A binder at this site on the GSKIP domain-containing protein from Aureobasidium faced a mixed chemical problem. It had to satisfy the backbone of an exposed strand and cover nonpolar side chains on either side, while accommodating nearby charges. All structures and binding effects described here came from computation rather than measurement.

Target sequence: MTYEPPEGTVLPTNTFASDLAEISGIRDQILANGFALFPDRSTIEVIVMSAEFPETGWYGARLVDISDRHLLLGRQFAQAVPEALGQLLQETCDAIRDSYLLQNYRSLYPSLT

Starting 68-residue minibinder: SLDLLLDAVADPAKQGINVIAFIPVESEEEAREAIRKVEEKLGKERATVNILNKASGNAYRIERRKAQ

Here is the predicted structure of the unmutated complex.
């Protein structure tokens, strides 16, 4: 008979806490960028989704508004959670850059917009 | 808030989508309350939730059981 211990709370270790601190830092920056991109949304969050089981190596980080469960950003996949979060961070950075470039383009060429 | 997050995560987890959430807290008291709410709202088999006490650096992980 295979017995698994209860899968609930896991007490911290230095390695586990350090990995989560890194992930939390990436998440915080994603949220900061998200609030800049979507200032009219007050309940944005970062979650990670995967296929039916993690052994497939497909993790997708998503920026969502949890009040209406709307997907705001996040279309890529990675083989690990920190990579997926890094991809989402990059997507938010690209979106900010594109928004800034569009604003400057409209300023220079208002007749095209 | 935490209640909205847990409600939003619960539905995809019930449909077989693995969801991994991250909940920063500022004290051990908040961590214990967050753990209690996760266990109450999601059950131990629905999602992986990671709680980080940003003041102490302590971390807690509630793991979804492997689907069979």
């Amino acid at each position: 008979m295979t017995y698994e211990p209860p899968e609930g709370t896991v007490l911290p270790t230095n390695t586990f806490a350090s990995d989560l601190a890194e992930i939390s830092g990436i998440r915080d920056q994603i949220l900061a960028n998200g609030f800049a991109l979507f200032p009219d949304r007050s309940t944005i969050e970062v979650i990670v989704m995967s296929a039916e089981f993690p052994e497939t190596g497909w993790y997708g980080a998503r920026l969502v508004d949890i009040s209406d469960r709307h997907l705001l950003l996040g279309r890529q996949f990675a083989q690990a959670v920190p990579e997926a979060l890094g991809q989402l961070l990059q997507e938010t950075c690209d979106a900010i850059r594109d928004s800034y470039l569009l604003q400057n383009y409209r300023s220079l060429y208002p007749s095209l917009t | 808030s935490l209640d909205l997050l847990l409600d939003a995560v619960a539905d995809p987890a019930k449909q077989g989508i693995n969801v991994i959430a991250f909940i920063p807290v500022e004290s051990e008291e908040e961590a214990r309350e967050a753990i209690r709410k996760v266990e109450e709202k999601l059950g131990k088999e629905r999602a992986t939730v990671n709680i980080l006490n940003k003041a102490s650096g302590n971390a807690y992980r509630i793991e979804r059981r492997k689907a069979q």

Below, binder residues are given by position, while names such as I66 always denote target residues. Each round mutated the incumbent, the best design up to that point.

## Round 1: Position 8

The sequence containing A to L at position 8 was predicted to bind far more tightly and became the incumbent. In the binder's first helix, alanine had touched I66, whereas leucine reached I47 and R69. The larger side chain probably buried more nonpolar surface. Position 16 also gained a backbone hydrogen bond with E52, while position 22 lost one to R27.

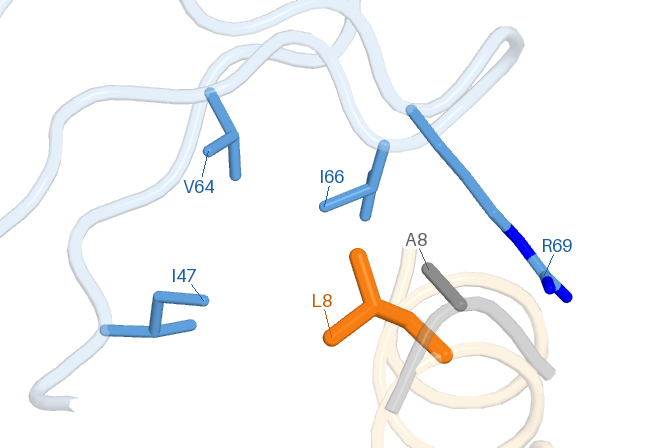
A to L at position 8 near I47, V64, I66 and R69, with the old side chain gray, the new one orange and target residues blue. The close-ups each come from a single predicted structure, whose polar contacts are dashed; a bond that most other predictions lack is treated as absent in the text.

## Round 2: Position 50

The variant with N to Q at position 50 was modelled as the weaker binder and was discarded. In the second strand, asparagine had rested against L20, but glutamine only grazed L20 and I23. The longer amide apparently fitted this helical surface less well.

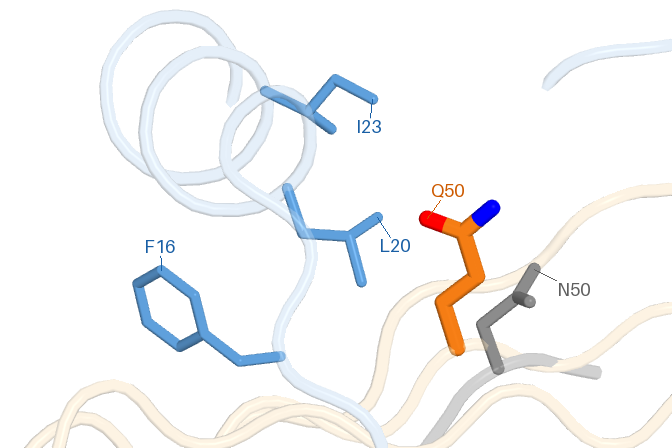
N to Q at position 50, with F16, L20 and I23.

## Round 3: Position 58

For predicted binding, N to Q at position 58 was inconsequential, and the incumbent stood. This loop residue went from no steady contact to brushing P12 and T13, presumably too lightly to matter.

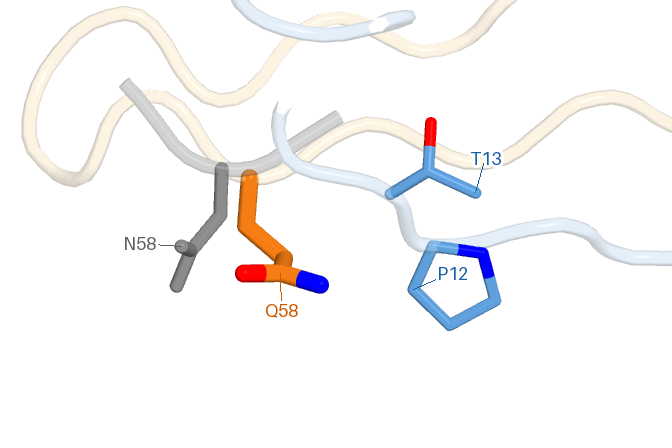
N to Q at position 58, with P12 and T13.

## Round 4: Position 54

When K to W at position 54 was introduced, the computed verdict was severe impairment, and it was rejected. The loop lysine had formed a salt bridge with D28, and the variant could not be placed reliably on the target. Lost charge pairing, added bulk or both may have been responsible.

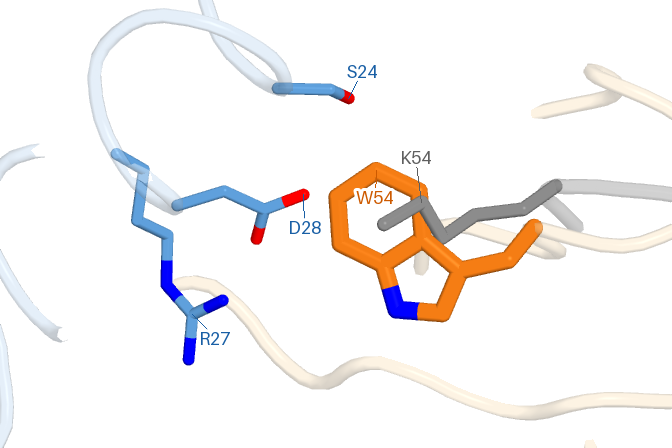
K to W at position 54, with S24, R27 and D28.

## Round 5: Positions 11, 18 and 19

The sequence containing D to E at position 11, N to K at 18 and V to I at 19 was predicted to bind more loosely and was dropped. Position 11 kept its salt bridge with R69, and position 19 its contact with I47. The lysine preserved a backbone bond with S50 and added a salt bridge with E52. Although position 5 lost touch with E45, the contacts offered no clear explanation.

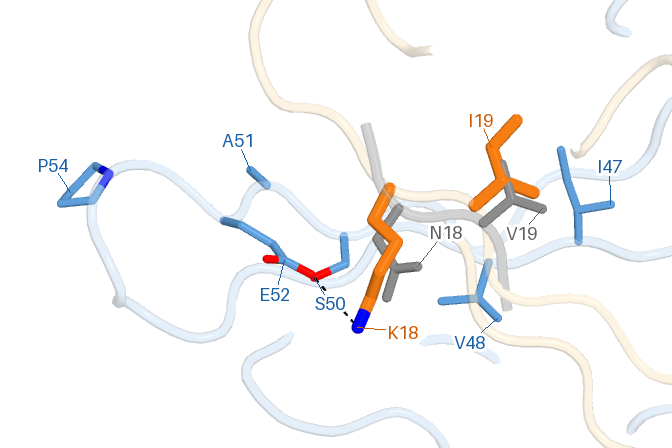
N to K at position 18 and V to I at 19, with I47, S50 and E52.

## Round 6: Position 35

The variant with I to T at position 35 was modelled as neither stronger nor weaker and was not kept. Neither side chain in this second-helix position engaged the target steadily, though the binder shifted its placement.

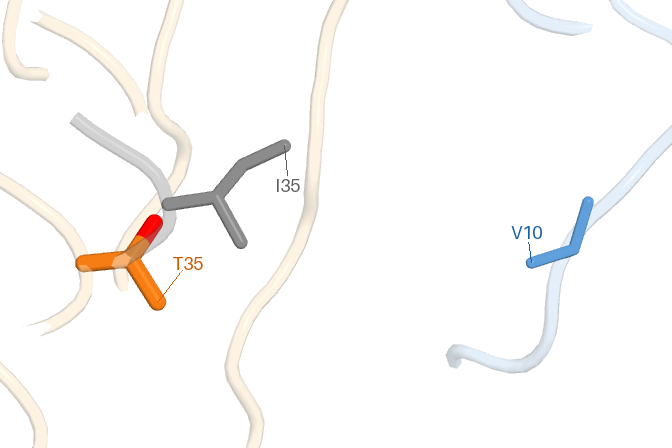
I to T at position 35, with V10.

## Round 7: Positions 52 and 67

For predicted binding, L to Y at position 52 with A to K at 67 made little difference, leaving the incumbent in place. On the second strand, tyrosine retained leucine's contacts with L20 and S24 and added A21, suggesting room for a ring. Position 67 stayed off the interface, and position 22 lost contact with R27.

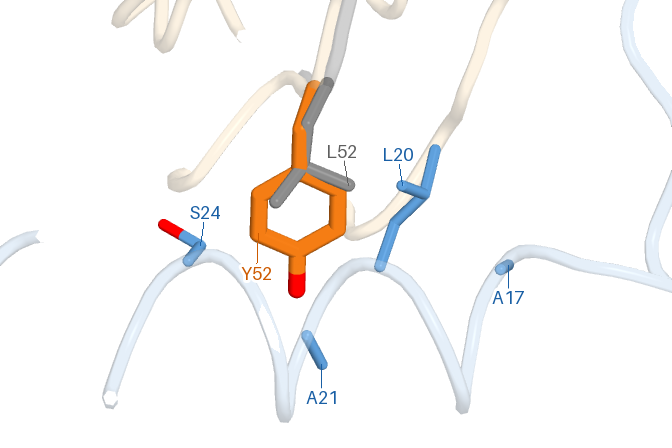
L to Y at position 52, with L20, A21 and S24.

## Round 8: Positions 11 and 14

With D to E at position 11 and K to E at 14, the computed verdict was impairment, and both were discarded. Glutamate at 11 kept the salt bridge with R69 but no longer lay snugly against it. Position 14, also in the first helix, made no steady contact. Both variants with glutamate at 11 had fared worse, but neither isolated it.

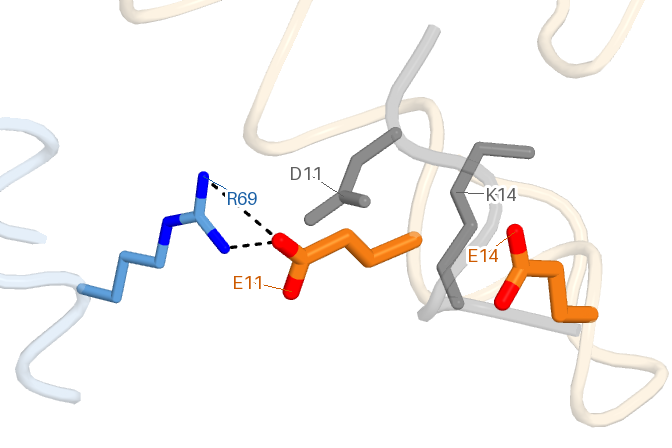
D to E at position 11 and K to E at 14, with R69.

## Round 9: Positions 20 and 57

The sequence containing I to Q at position 20 and G to N at 57 was predicted to bind more tightly and became the incumbent. In the first strand, glutamine kept the backbone bond with V48 but gave up isoleucine's side-chain contacts with V48 and Y59. The loop asparagine skimmed L20 as well as A17, and position 54 gained a hydrogen bond to S24. Neither mutation could be credited alone.

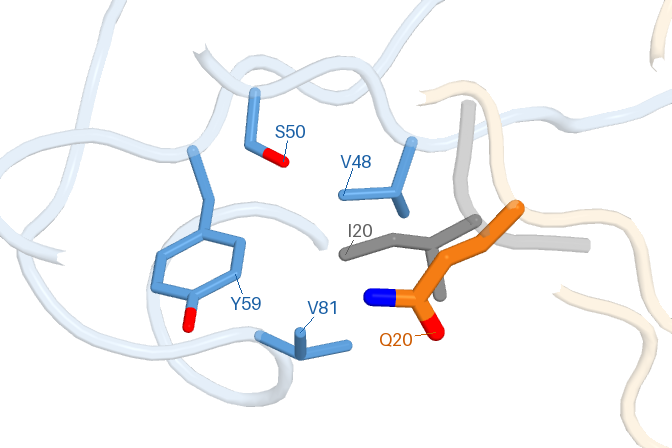
I to Q at position 20, with V48, S50, Y59 and V81.

## Round 10: Position 58

Built from the new incumbent, the variant with N to Q at position 58 was modelled as weaker and was rejected. A faint contact with N14 disappeared, as did the bond from position 54 to S24. Since this mutation had been neutral earlier, its effect perhaps depended on the neighbouring asparagine at 57.

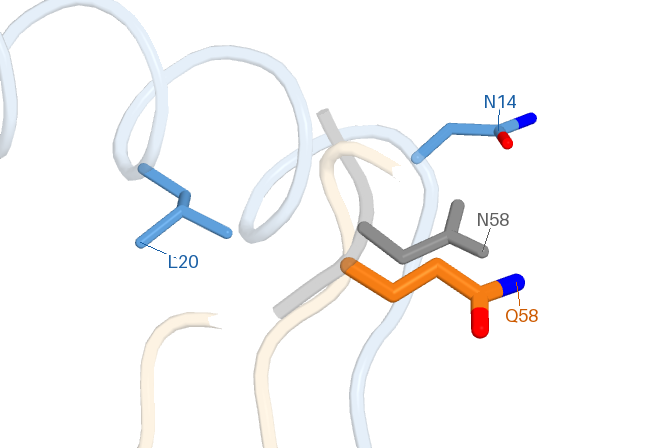
N to Q at position 58, with N14 and L20.

## Round 11: Position 12

For predicted binding, P to Y at position 12 was beneficial, and it was carried forward. Proline had made no steady contact, whereas tyrosine reached from the first helix to M49. Aromatic rings pair well with methionine, which plausibly outweighed the lost contacts of position 5 with E45 and position 8 with I47.

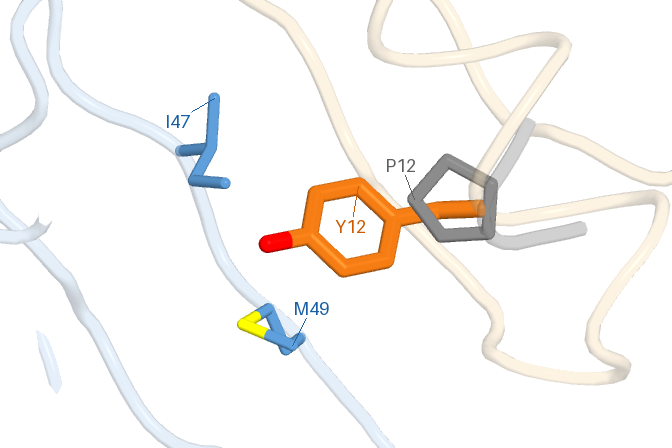
P to Y at position 12, with I47 and M49.

## Round 12: Positions 22, 57 and 63

Introducing F to K at position 22, N to S at 57 and E to R at 63 brought severe computed impairment, and none was kept. No reliable binding arrangement emerged. The first-strand phenylalanine had nestled against I23, R27 and V48, while the other two residues had made little or no contact. A positive charge in this largely nonpolar spot beside R27 was the likeliest cause, though it was not tested alone.

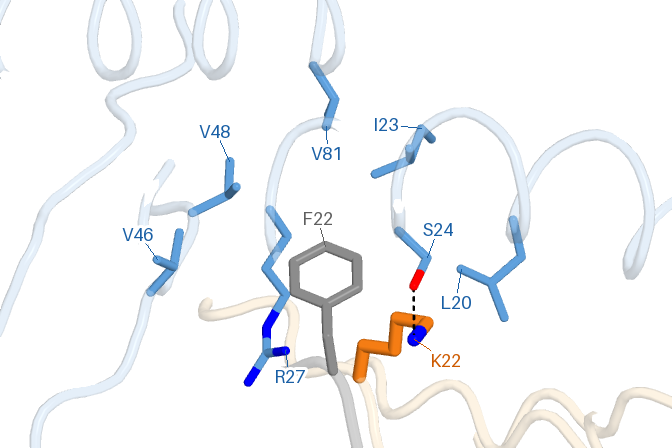
F to K at position 22, with I23, R27 and V48.

## Round 13: Position 5

The sequence containing L to Q at position 5 was predicted to bind more loosely and was set aside. This first-helix residue exchanged contact with I66 for contact with E45. A polar amide was probably a poor substitute for leucine's hydrophobic cover.

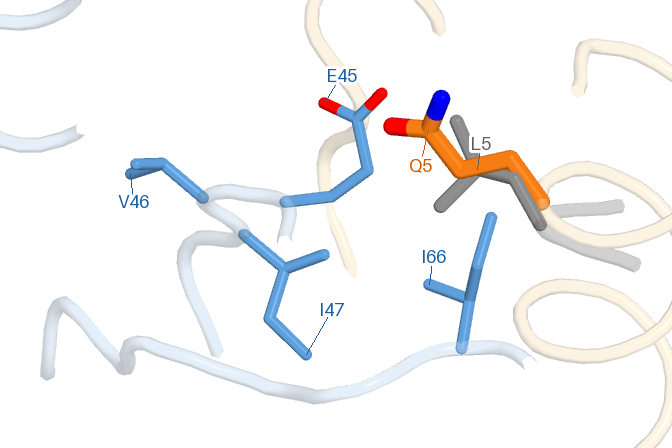
L to Q at position 5, with E45 and I66.

## Round 14: Position 20

The variant with Q to I at position 20 was modelled as neither stronger nor weaker, so glutamine stayed. Isoleucine recovered the contacts with V48 and Y59, while position 54 lost its bond to S24. The unchanged backbone bond with V48 seemed to matter more than the side chain.

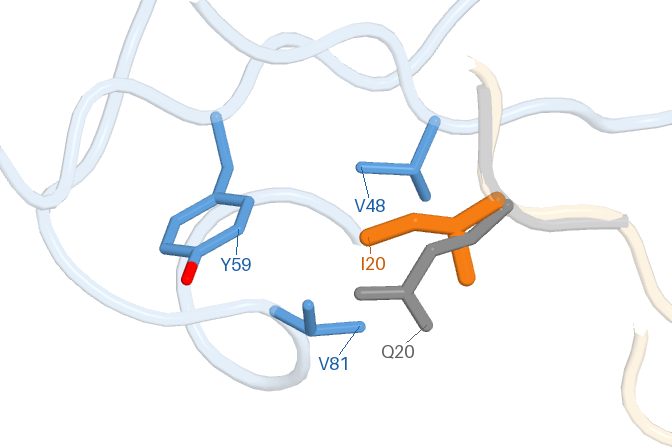
Q to I at position 20, with V48, Y59 and V81.

## Round 15: Positions 18 and 57

For predicted binding, N to K at position 18 with N to G at 57 was inconsequential, and the incumbent remained. Lysine kept the backbone bond with S50, and glycine brushed A17. Gains elsewhere with I47, L20 and F16 may have balanced lost contacts with S24.

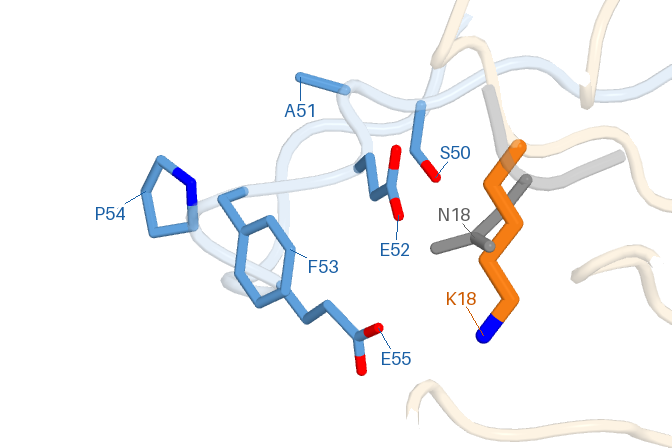
N to K at position 18, with S50, A51 and E52.

## Round 16: Position 11

When D to A at position 11 was introduced, the computed verdict was essentially no change, and aspartate was retained. Alanine forfeited the salt bridge and only grazed R69. The ion pair apparently contributed little, as is common where water competes for both charges.

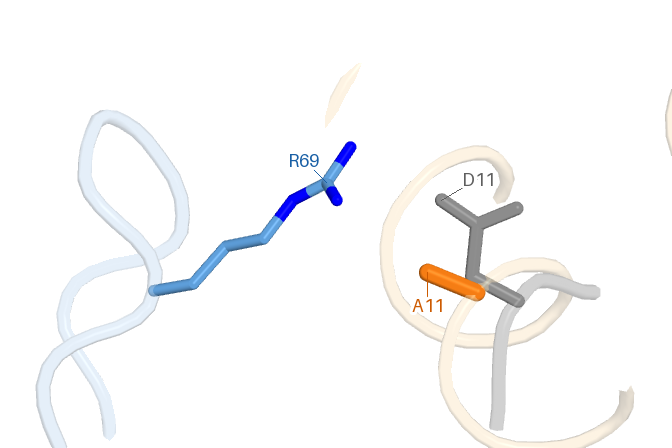
D to A at position 11, with R69.

## Round 17: Positions 20, 62 and 66

The sequence containing Q to T at position 20, I to Q at 62 and K to T at 66 was predicted to bind about as tightly and was not adopted. Threonine at 20 maintained the backbone bond with V48, third-strand position 62 still met V10, and position 66 stayed clear of the target.

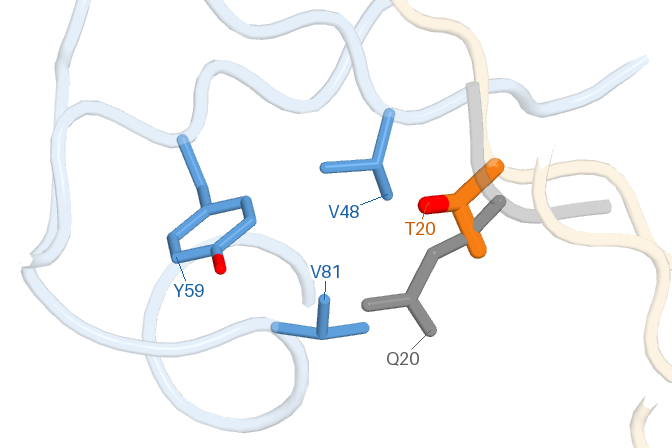
Q to T at position 20, with V48, Y59 and V81.

## Round 18: Positions 4, 22 and 39

The variant with L to R at position 4, F to V at 22 and E to Q at 39 was modelled as weaker and was discarded. Arginine still lay against I66 and S67, and position 39 remained peripheral. Valine made only glancing contacts where phenylalanine had sat firmly, suggesting an underfilled pocket, although the mutations were not separated.

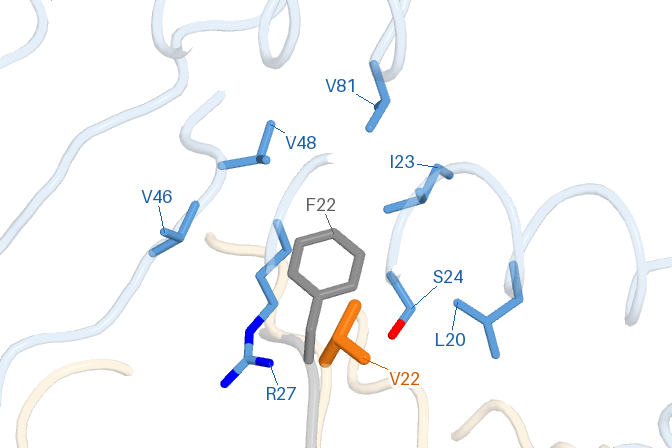
F to V at position 22, with L20, I23, R27 and V48.

## Round 19: Positions 18, 20 and 43

For predicted binding, N to K at position 18, Q to I at 20 and G to S at 43 were together beneficial, and all were kept. Both strand residues retained their backbone bonds, while lysine added contact with S50 and isoleucine with V48 and Y59. The loop serine made no steady contact. Isoleucine alone had been neutral and lysine had appeared only in combinations, so the source of the gain remained unresolved.

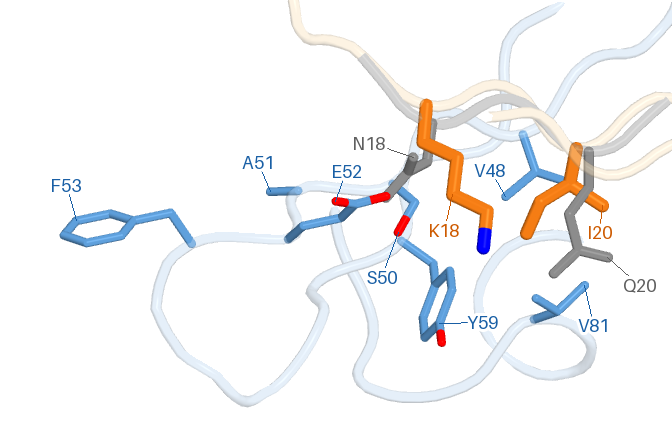
N to K at position 18 and Q to I at 20, with V48, S50, E52 and Y59.

## What the target favored

The best design overall came from round 19 and was predicted to bind far more tightly than the start, with a confidently modelled interface. It carried new residues at positions 8 (L), 12 (Y), 18 (K), 43 (S) and 57 (N).

Final sequence: SLDLLLDLVADYAKQGIKVIAFIPVESEEEAREAIRKVEEKLSKERATVNILNKASNNAYRIERRKAQ

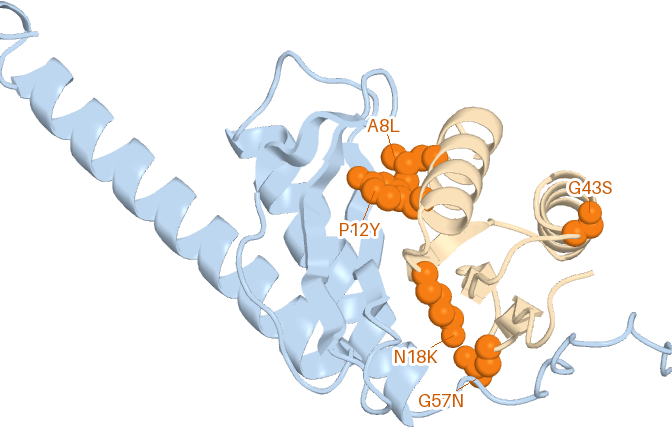
The final complex, with the target pale blue, the binder pale orange and side chains differing from the start as orange spheres.

The predictions favored a binder strand paired through its backbone with S50 and V48 at positions 18 and 20, the latter tolerating varied side chains. Beside it, they favored substantial hydrophobic groups: leucine at 5 and 8 over the I66 region, tyrosine at 12 against M49, and phenylalanine at 22 among I23, R27 and V48. On the target's helix, they preferred the short asparagine at 50 against L20 and lysine at 54 opposite D28, whereas the salt bridge from position 11 to R69 appeared dispensable.

The predictions argued against glutamine at 5 or 50, tryptophan at 54, and glutamine at 58 in the later design. Less certainly, because these mutations came with others, they disfavored glutamate at 11 and a small or charged side chain at 22.